Mutating a minibinder against a Polaromonas spore coat protein U/FanG domain

The starting design was an 84-residue minibinder that laid one long strand along the edge of a target sheet, with its first helix resting on neighbouring strands. The target was a spore coat protein U/FanG domain-containing protein from an unclassified Polaromonas. All structures and outcomes here were computed, not measured, and real binding may differ.

Target sequence: MRGHPMTHTPVRFFSPAWRGLLAALGLWLTLLSPPASAQLCTVVGVAPLFGTYSTSIGAPANGSVTVTCVVLGILGQDVSYTVKLGMSPQAQGTQRRMNNGSAFLNYNVFCDAGFNQVWGNGVSPTCAPTGGQAGLLGNLVTVFPVYGNIPAGQYVTPGTYGDNIAIDVLY

Starting binder: MEEILKLFDELDEKVLRANGFKKEDDIFVKKDEDGKVVDVQVLKYYSEKAGRTRADLPVFFSLDNSTKEELRKKAEELKEELEK

The binder's long strand, G51 to F61, ran antiparallel to the target's Y161 to Y171, held by backbone hydrogen bonds. On the binder's first helix, F8, D12 and V15 covered the target's L40, T42 and V44. Each round mutated the current lead, initially this design, and was compared with it.

With F61→P and D64→K in place, the binder was predicted to underperform the current lead. Its F61, at the end of the long strand, had filled a hydrophobic pocket formed by the target's F50, Y53, M98, L105, I150 and Y161. Proline reached only M98 and Y161 and, lacking an amide hydrogen, gave up the backbone pairing with Y161. That seems the likely cause, since the binder's loop position 64 made no steady contact either way.

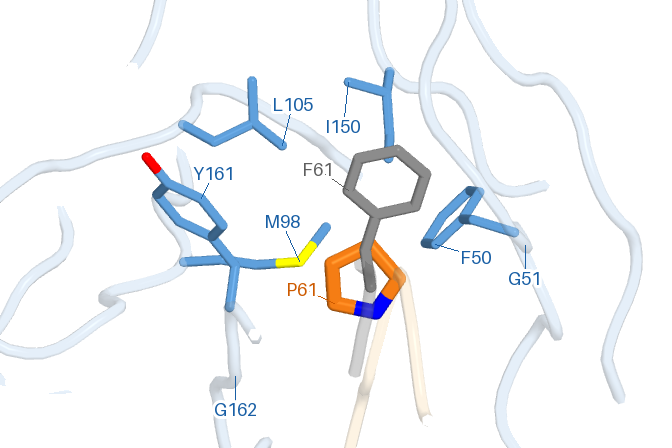
F61→P near the target's F50, M98 and Y161, with the old side chain gray, the new one orange and target residues blue. In every panel, a dashed line is a polar contact in that particular model; the text goes by what most predictions agree on, which may be fewer bonds.

When it came to F60→Y and F61→W, predicted binding stayed about where it was. The tyrosine lay on the target's G162, as phenylalanine had. Tryptophan kept the pocket contacts and backbone pairing, reached the target's V156 and hydrogen-bonded to the backbone of its G51. The pocket apparently had room for a larger ring, but the lead was unchanged.

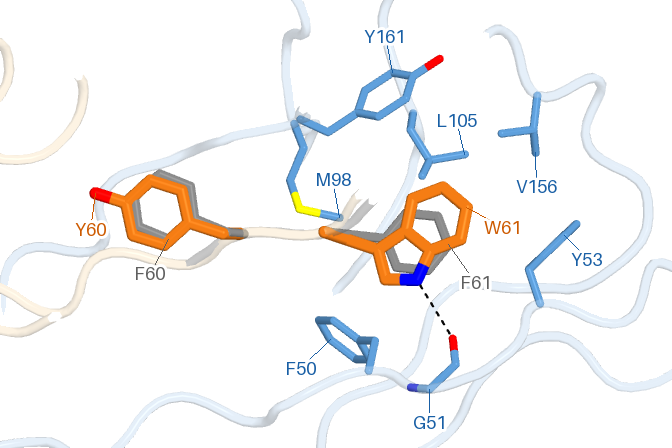
F60→Y and F61→W with the target's F50, Y53, M98 and Y161.

For T53→L with F61→P, the modelled binding was far looser. Proline again left most of the pocket and unpaired from the target's Y161, despite a new backbone bond to the target's G51. Further up the strand, leucine packed against the target's C41 to V43 but could not make threonine's hydrogen bonds to Y171 and the C41 backbone. Losing that hydroxyl may have compounded the damage.

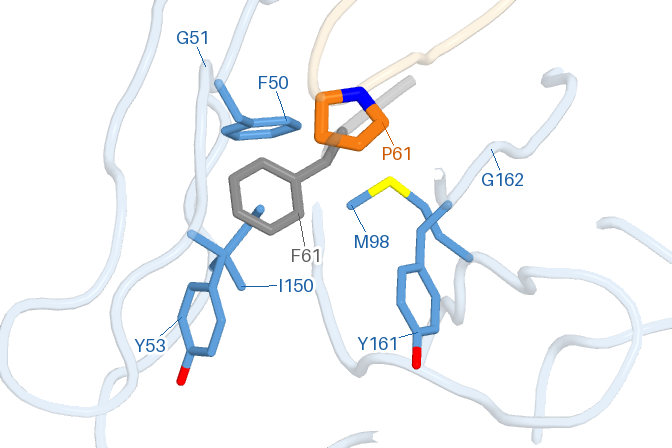
F61→P with the target's G51, M98 and Y161.

The F8→Y, R54→Y variant was predicted to engage the target much less strongly than the current lead. On the helix, Y8 kept phenylalanine's packing and added hydrogen bonds to the backbone of the target's L40 and V70. On the strand, Y54 merely lay against the target's D168, where arginine had formed a salt bridge. I suspect the lost charge pair, though the two mutations were never separated.

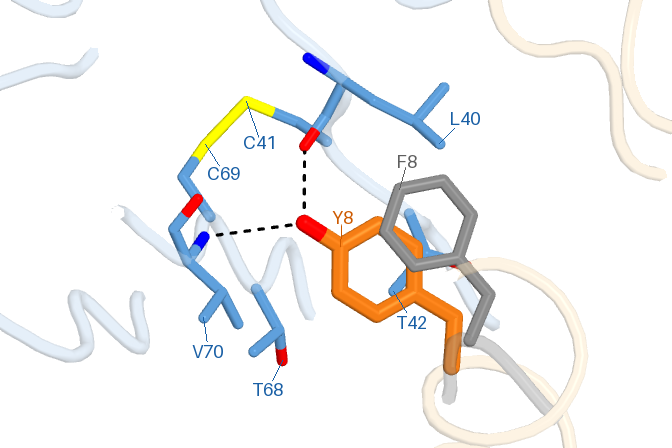
F8→Y with the target's L40, C41, T42 and V70.

From what the model said, G51→W with R52→I likely diminished binding. At the start of the strand, tryptophan kept glycine's backbone bond to the target's Y171 but found nothing new to grip. Arginine had lain along the target's L170, which the shorter isoleucine only grazed, so the added bulk seemed to buy nothing.

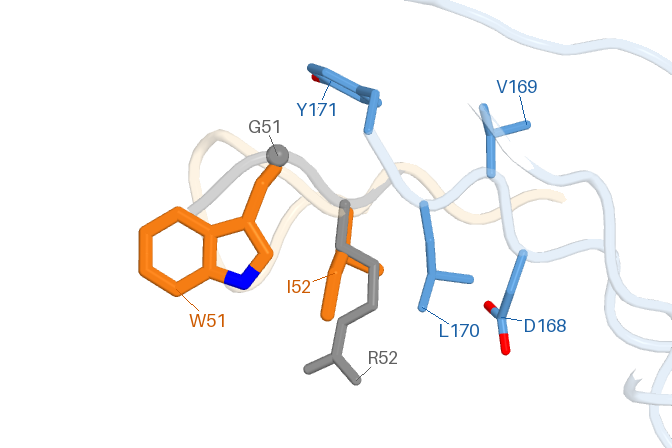
G51→W and R52→I beside the target's D168 to Y171.

With L7→M and A55→L, the binder appeared in the prediction to fall behind the current lead. Methionine reached from the helix onto the target's V70, which leucine had only brushed, and L55 added the target's V44 and I167 to alanine's packing on V43. Yet the binder's L57 lost a backbone hydrogen bond to the target's N164. Perhaps the larger side chain disturbed the strand pairing.

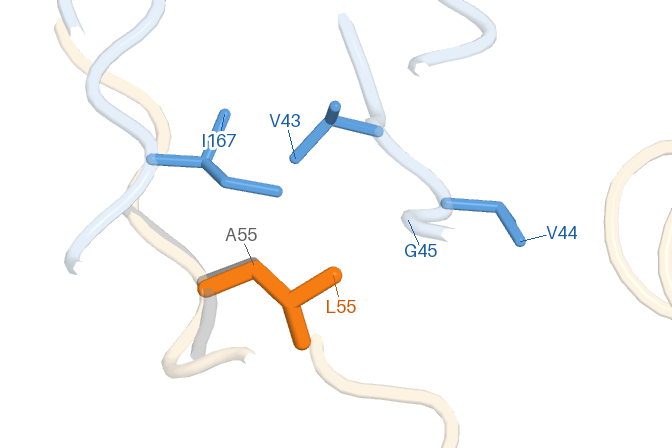
A55→L among the target's V43, V44, G45 and I167.

As for Y45→R with F61→V, computed binding hardly moved. In a binder loop, arginine hydrogen-bonded to the target's T42, which tyrosine had scarcely reached. Valine filled less of the pocket, touching the target's F50, M98 and I150, but preserved the backbone pairing with Y161. Either a smaller hydrophobe sufficed while that pairing held, or the arginine made up the difference.

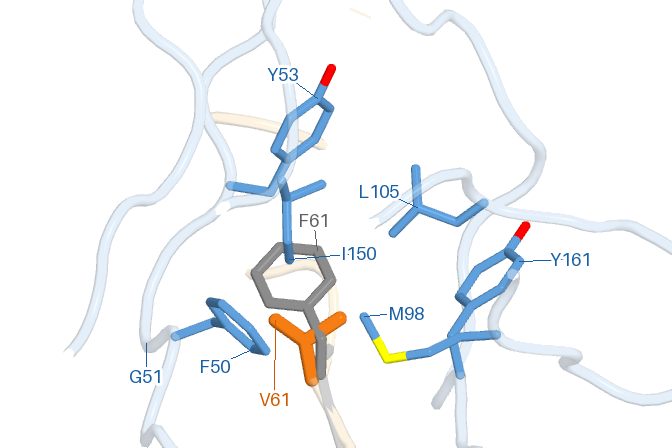
F61→V with the target's F50, M98, I150 and Y161.

F21→W with S66→E gave a binder predicted to hold the target far more loosely. Both positions were in loops. Tryptophan sat on the target's V46 as before, although the binder's nearby N19 came off it. Glutamate lost serine's faint contact with the target's T160, and the binder's E70 stopped packing there. These modest changes did not fully explain so large a drop.

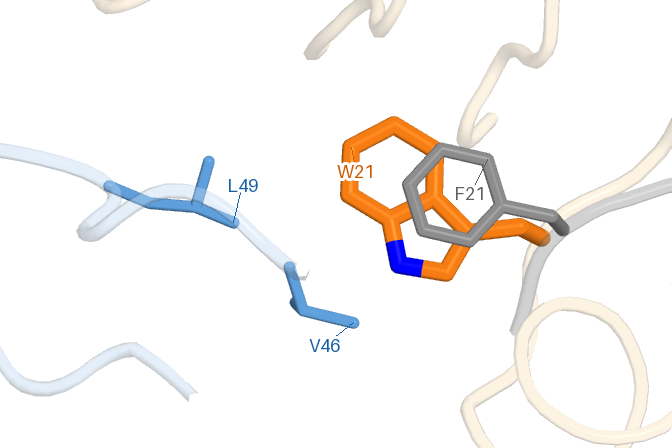
F21→W beside the target's V46 and L49.

The P58→L, L82→I variant engaged the target more strongly in the model than the current lead did. Proline, in the middle of the long strand, had made only glancing contact, and L82 on the second helix had made no steady one. Both replacements packed on the target's N164. Leucine also restored an amide hydrogen and is better suited to a strand, which may have helped. Both mutations were carried forward.

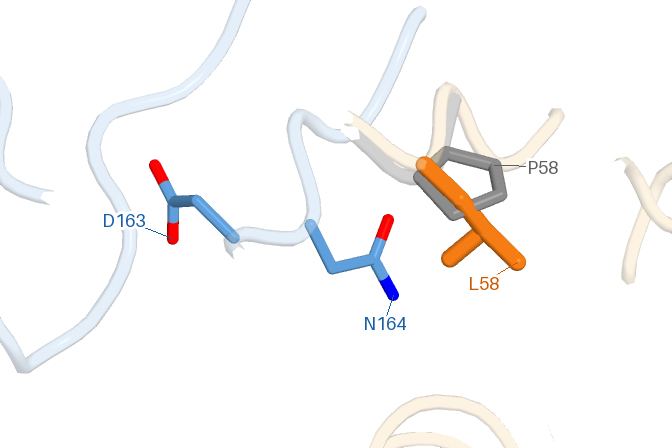
P58→L beside the target's D163 and N164.

According to the model, F61→P with S66→V likely weakened binding a great deal. Proline once more gave up most of the pocket and the pairing with the target's Y161. In this lead the binder's S66 hydrogen-bonded to the target's T160, which valine could not do. The salt bridge from the binder's R54 to the target's D168 also disappeared.

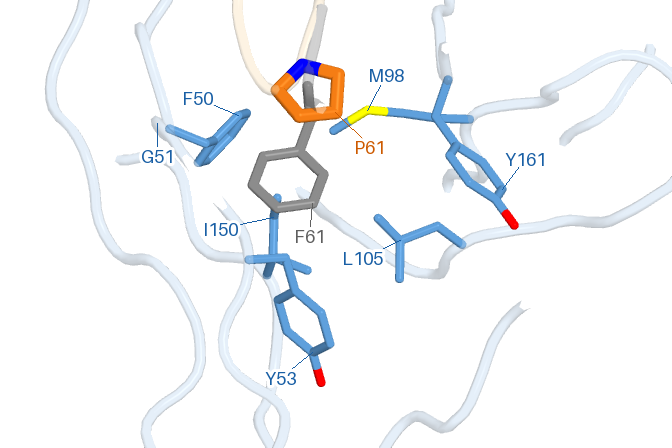
F61→P with the target's F50, Y53, M98 and Y161.

With R52→I and D56→Y in place, the binder was expected to roughly match the current lead. The binder's R52 had by now formed its own salt bridge to the target's D168, and isoleucine lost both that and the packing on L170. Tyrosine traded aspartate's hydrogen bond to the target's N164 for packing across N164 and A166. A loss and a gain may have cancelled, and neither mutation was kept.

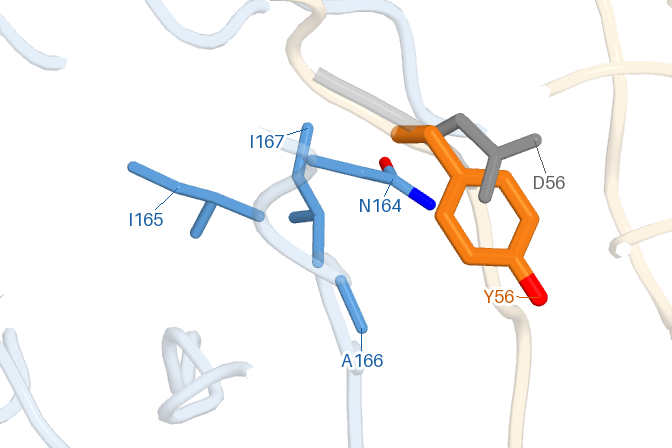
D56→Y over the target's N164 to I167.

When it came to S47→V with D56→Y, predicted binding got better. Tyrosine again covered the target's N164 and A166, this time with the binder's R52 intact. Valine, on a shorter binder strand, only grazed the target's Y171, where serine had made no steady contact. Covering the small A166 with a ring was plausibly useful, though valine may also have steadied its own strand. This became the current lead.

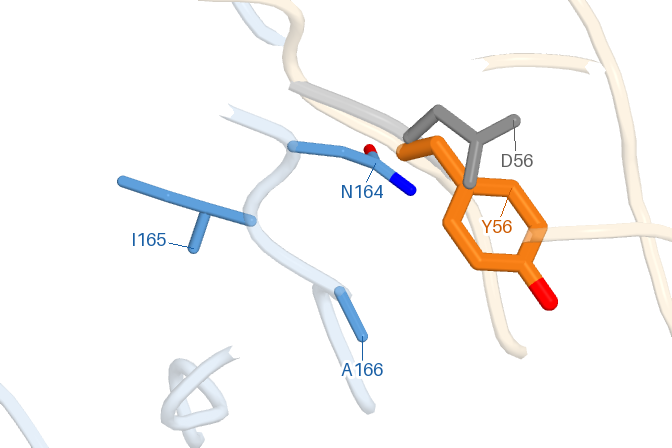
D56→Y over the target's N164, I165 and A166.

For E10→K with R72→L, the modelled binding was tighter. Neither position, one on each binder helix, made steady contact with the target before or after, so the contacts did not explain the gain. An effect on the binder's own fold is possible. Both mutations were retained.

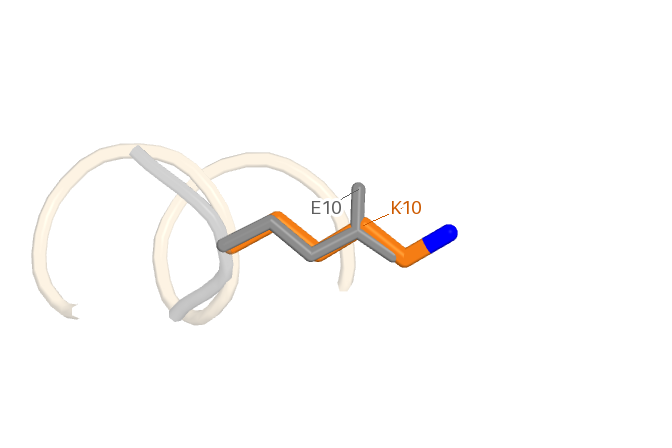
E10→K, with no target residue close enough to be drawn.

The F60→S, F61→A variant was predicted to engage the target far less strongly than the current lead. Position 60 made only light contact with either side chain. Alanine kept the backbone pairing with the target's Y161 but packed only on F50 and M98, and the binder's K74 lost its hydrogen bonds to the target's N99. The pairing alone was apparently not enough once both rings were gone.

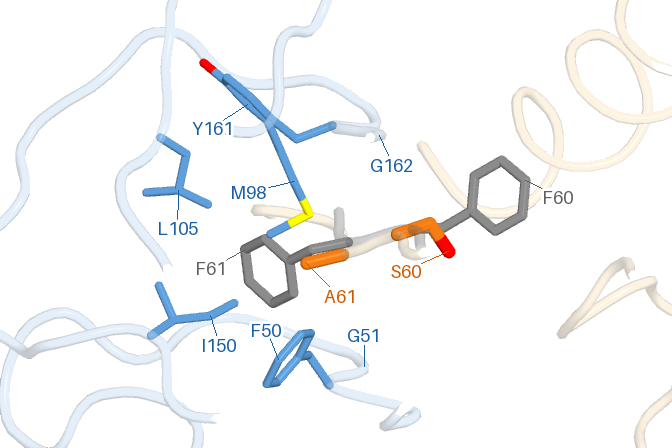
F60→S and F61→A with the target's F50, M98, Y161 and G162.

From what the model said, L63→I with L78→D likely reduced binding. In the loop after the long strand, isoleucine kept leucine's contact with the target's V156 and added P158. On the second helix, L78 had packed on the target's G162 and D163, whereas aspartate made no steady contact, and the binder's K74 again let go of the target's N99. An acid placed near D163 was probably repelled.

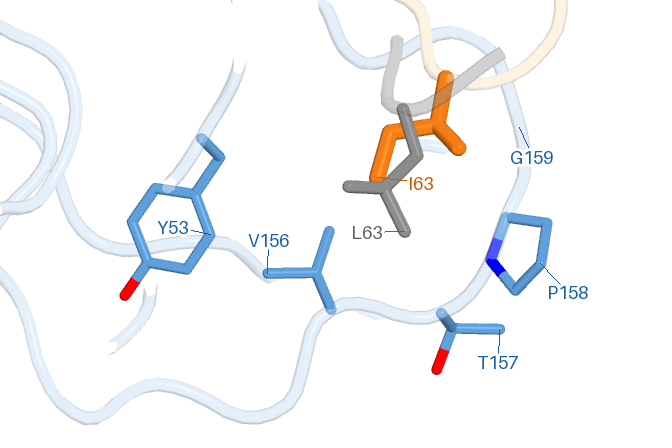
L63→I beside the target's V156 to G159.

With R52→K and F61→P, the binder was computed to underperform the current lead. Lysine preserved arginine's salt bridge to the target's D168 and its packing on L170. Suspicion therefore fell on proline, which again vacated much of the pocket and broke the pairing with Y161, while the binder's S62 and L63 slipped off the target's G159 and V156.

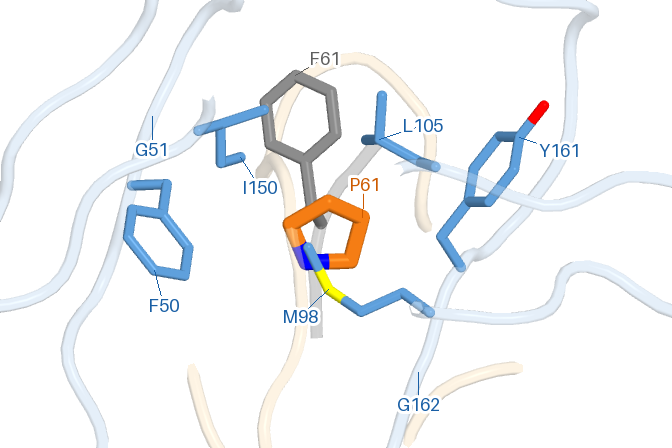
F61→P with the target's G51, M98, I150 and Y161.

As for F8→M with V38→I, predicted binding stayed about level. Methionine kept the helix against the target's L40 and T42 but lost phenylalanine's contacts with C41 and V70. Isoleucine, on a short binder strand, skimmed the target's L49 just as valine had. An aromatic ring seemed dispensable at position 8, and the lead stood.

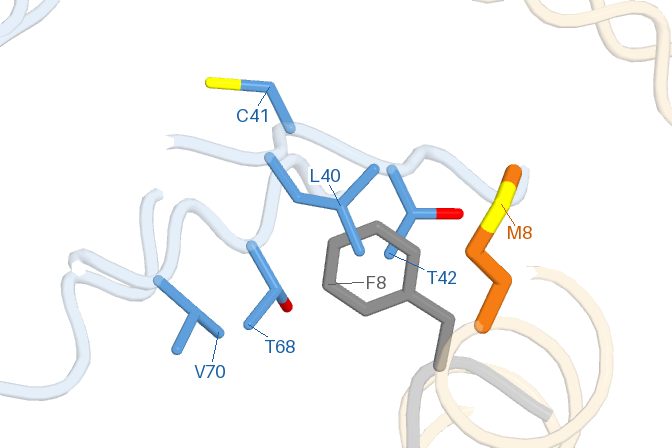
F8→M with the target's L40, C41, T42 and V70.

The best design overall thus carried E10→K, S47→V, D56→Y, P58→L, R72→L and L82→I. It was predicted to bind far better than the starting design, with a confidently modelled interface.

Final binder: MEEILKLFDKLDEKVLRANGFKKEDDIFVKKDEDGKVVDVQVLKYYVEKAGRTRAYLLVFFSLDNSTKEELLKKAEELKEEIEK

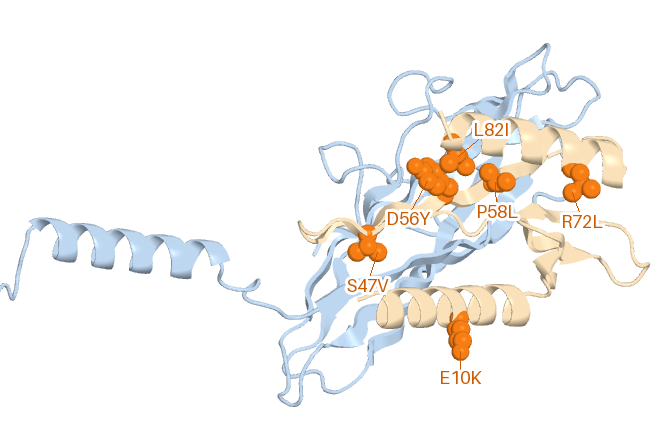
The final complex, with the target pale blue, the binder pale orange and the mutated side chains as orange spheres.

The predictions favored a binder strand paired without interruption along the target's Y161 to Y171, with a hydrophobic side chain at binder position 61 in the pocket around the target's F50, M98 and I150. Phenylalanine and tryptophan both served, and valine was tolerated alongside Y45→R. Every variant with proline there fared worse, as did the one pairing alanine with F60→S.

Since mutations always came in pairs, the remaining preferences are inferences. On the binder's strand, the predictions favored positive charge at 52 and 54 facing the target's D168, threonine at 53, a small residue at 55 and tyrosine at 56 over the target's A166. They also favored L58 and I82 against the target's N164, serine at 66 beside its T160, and a hydrophobe rather than an acid at 78 near its D163. On the first helix, phenylalanine or methionine at 8 covered the target's L40 and T42. Extra bulk at binder positions 21, 51 and 55 appeared only in designs predicted to bind less well.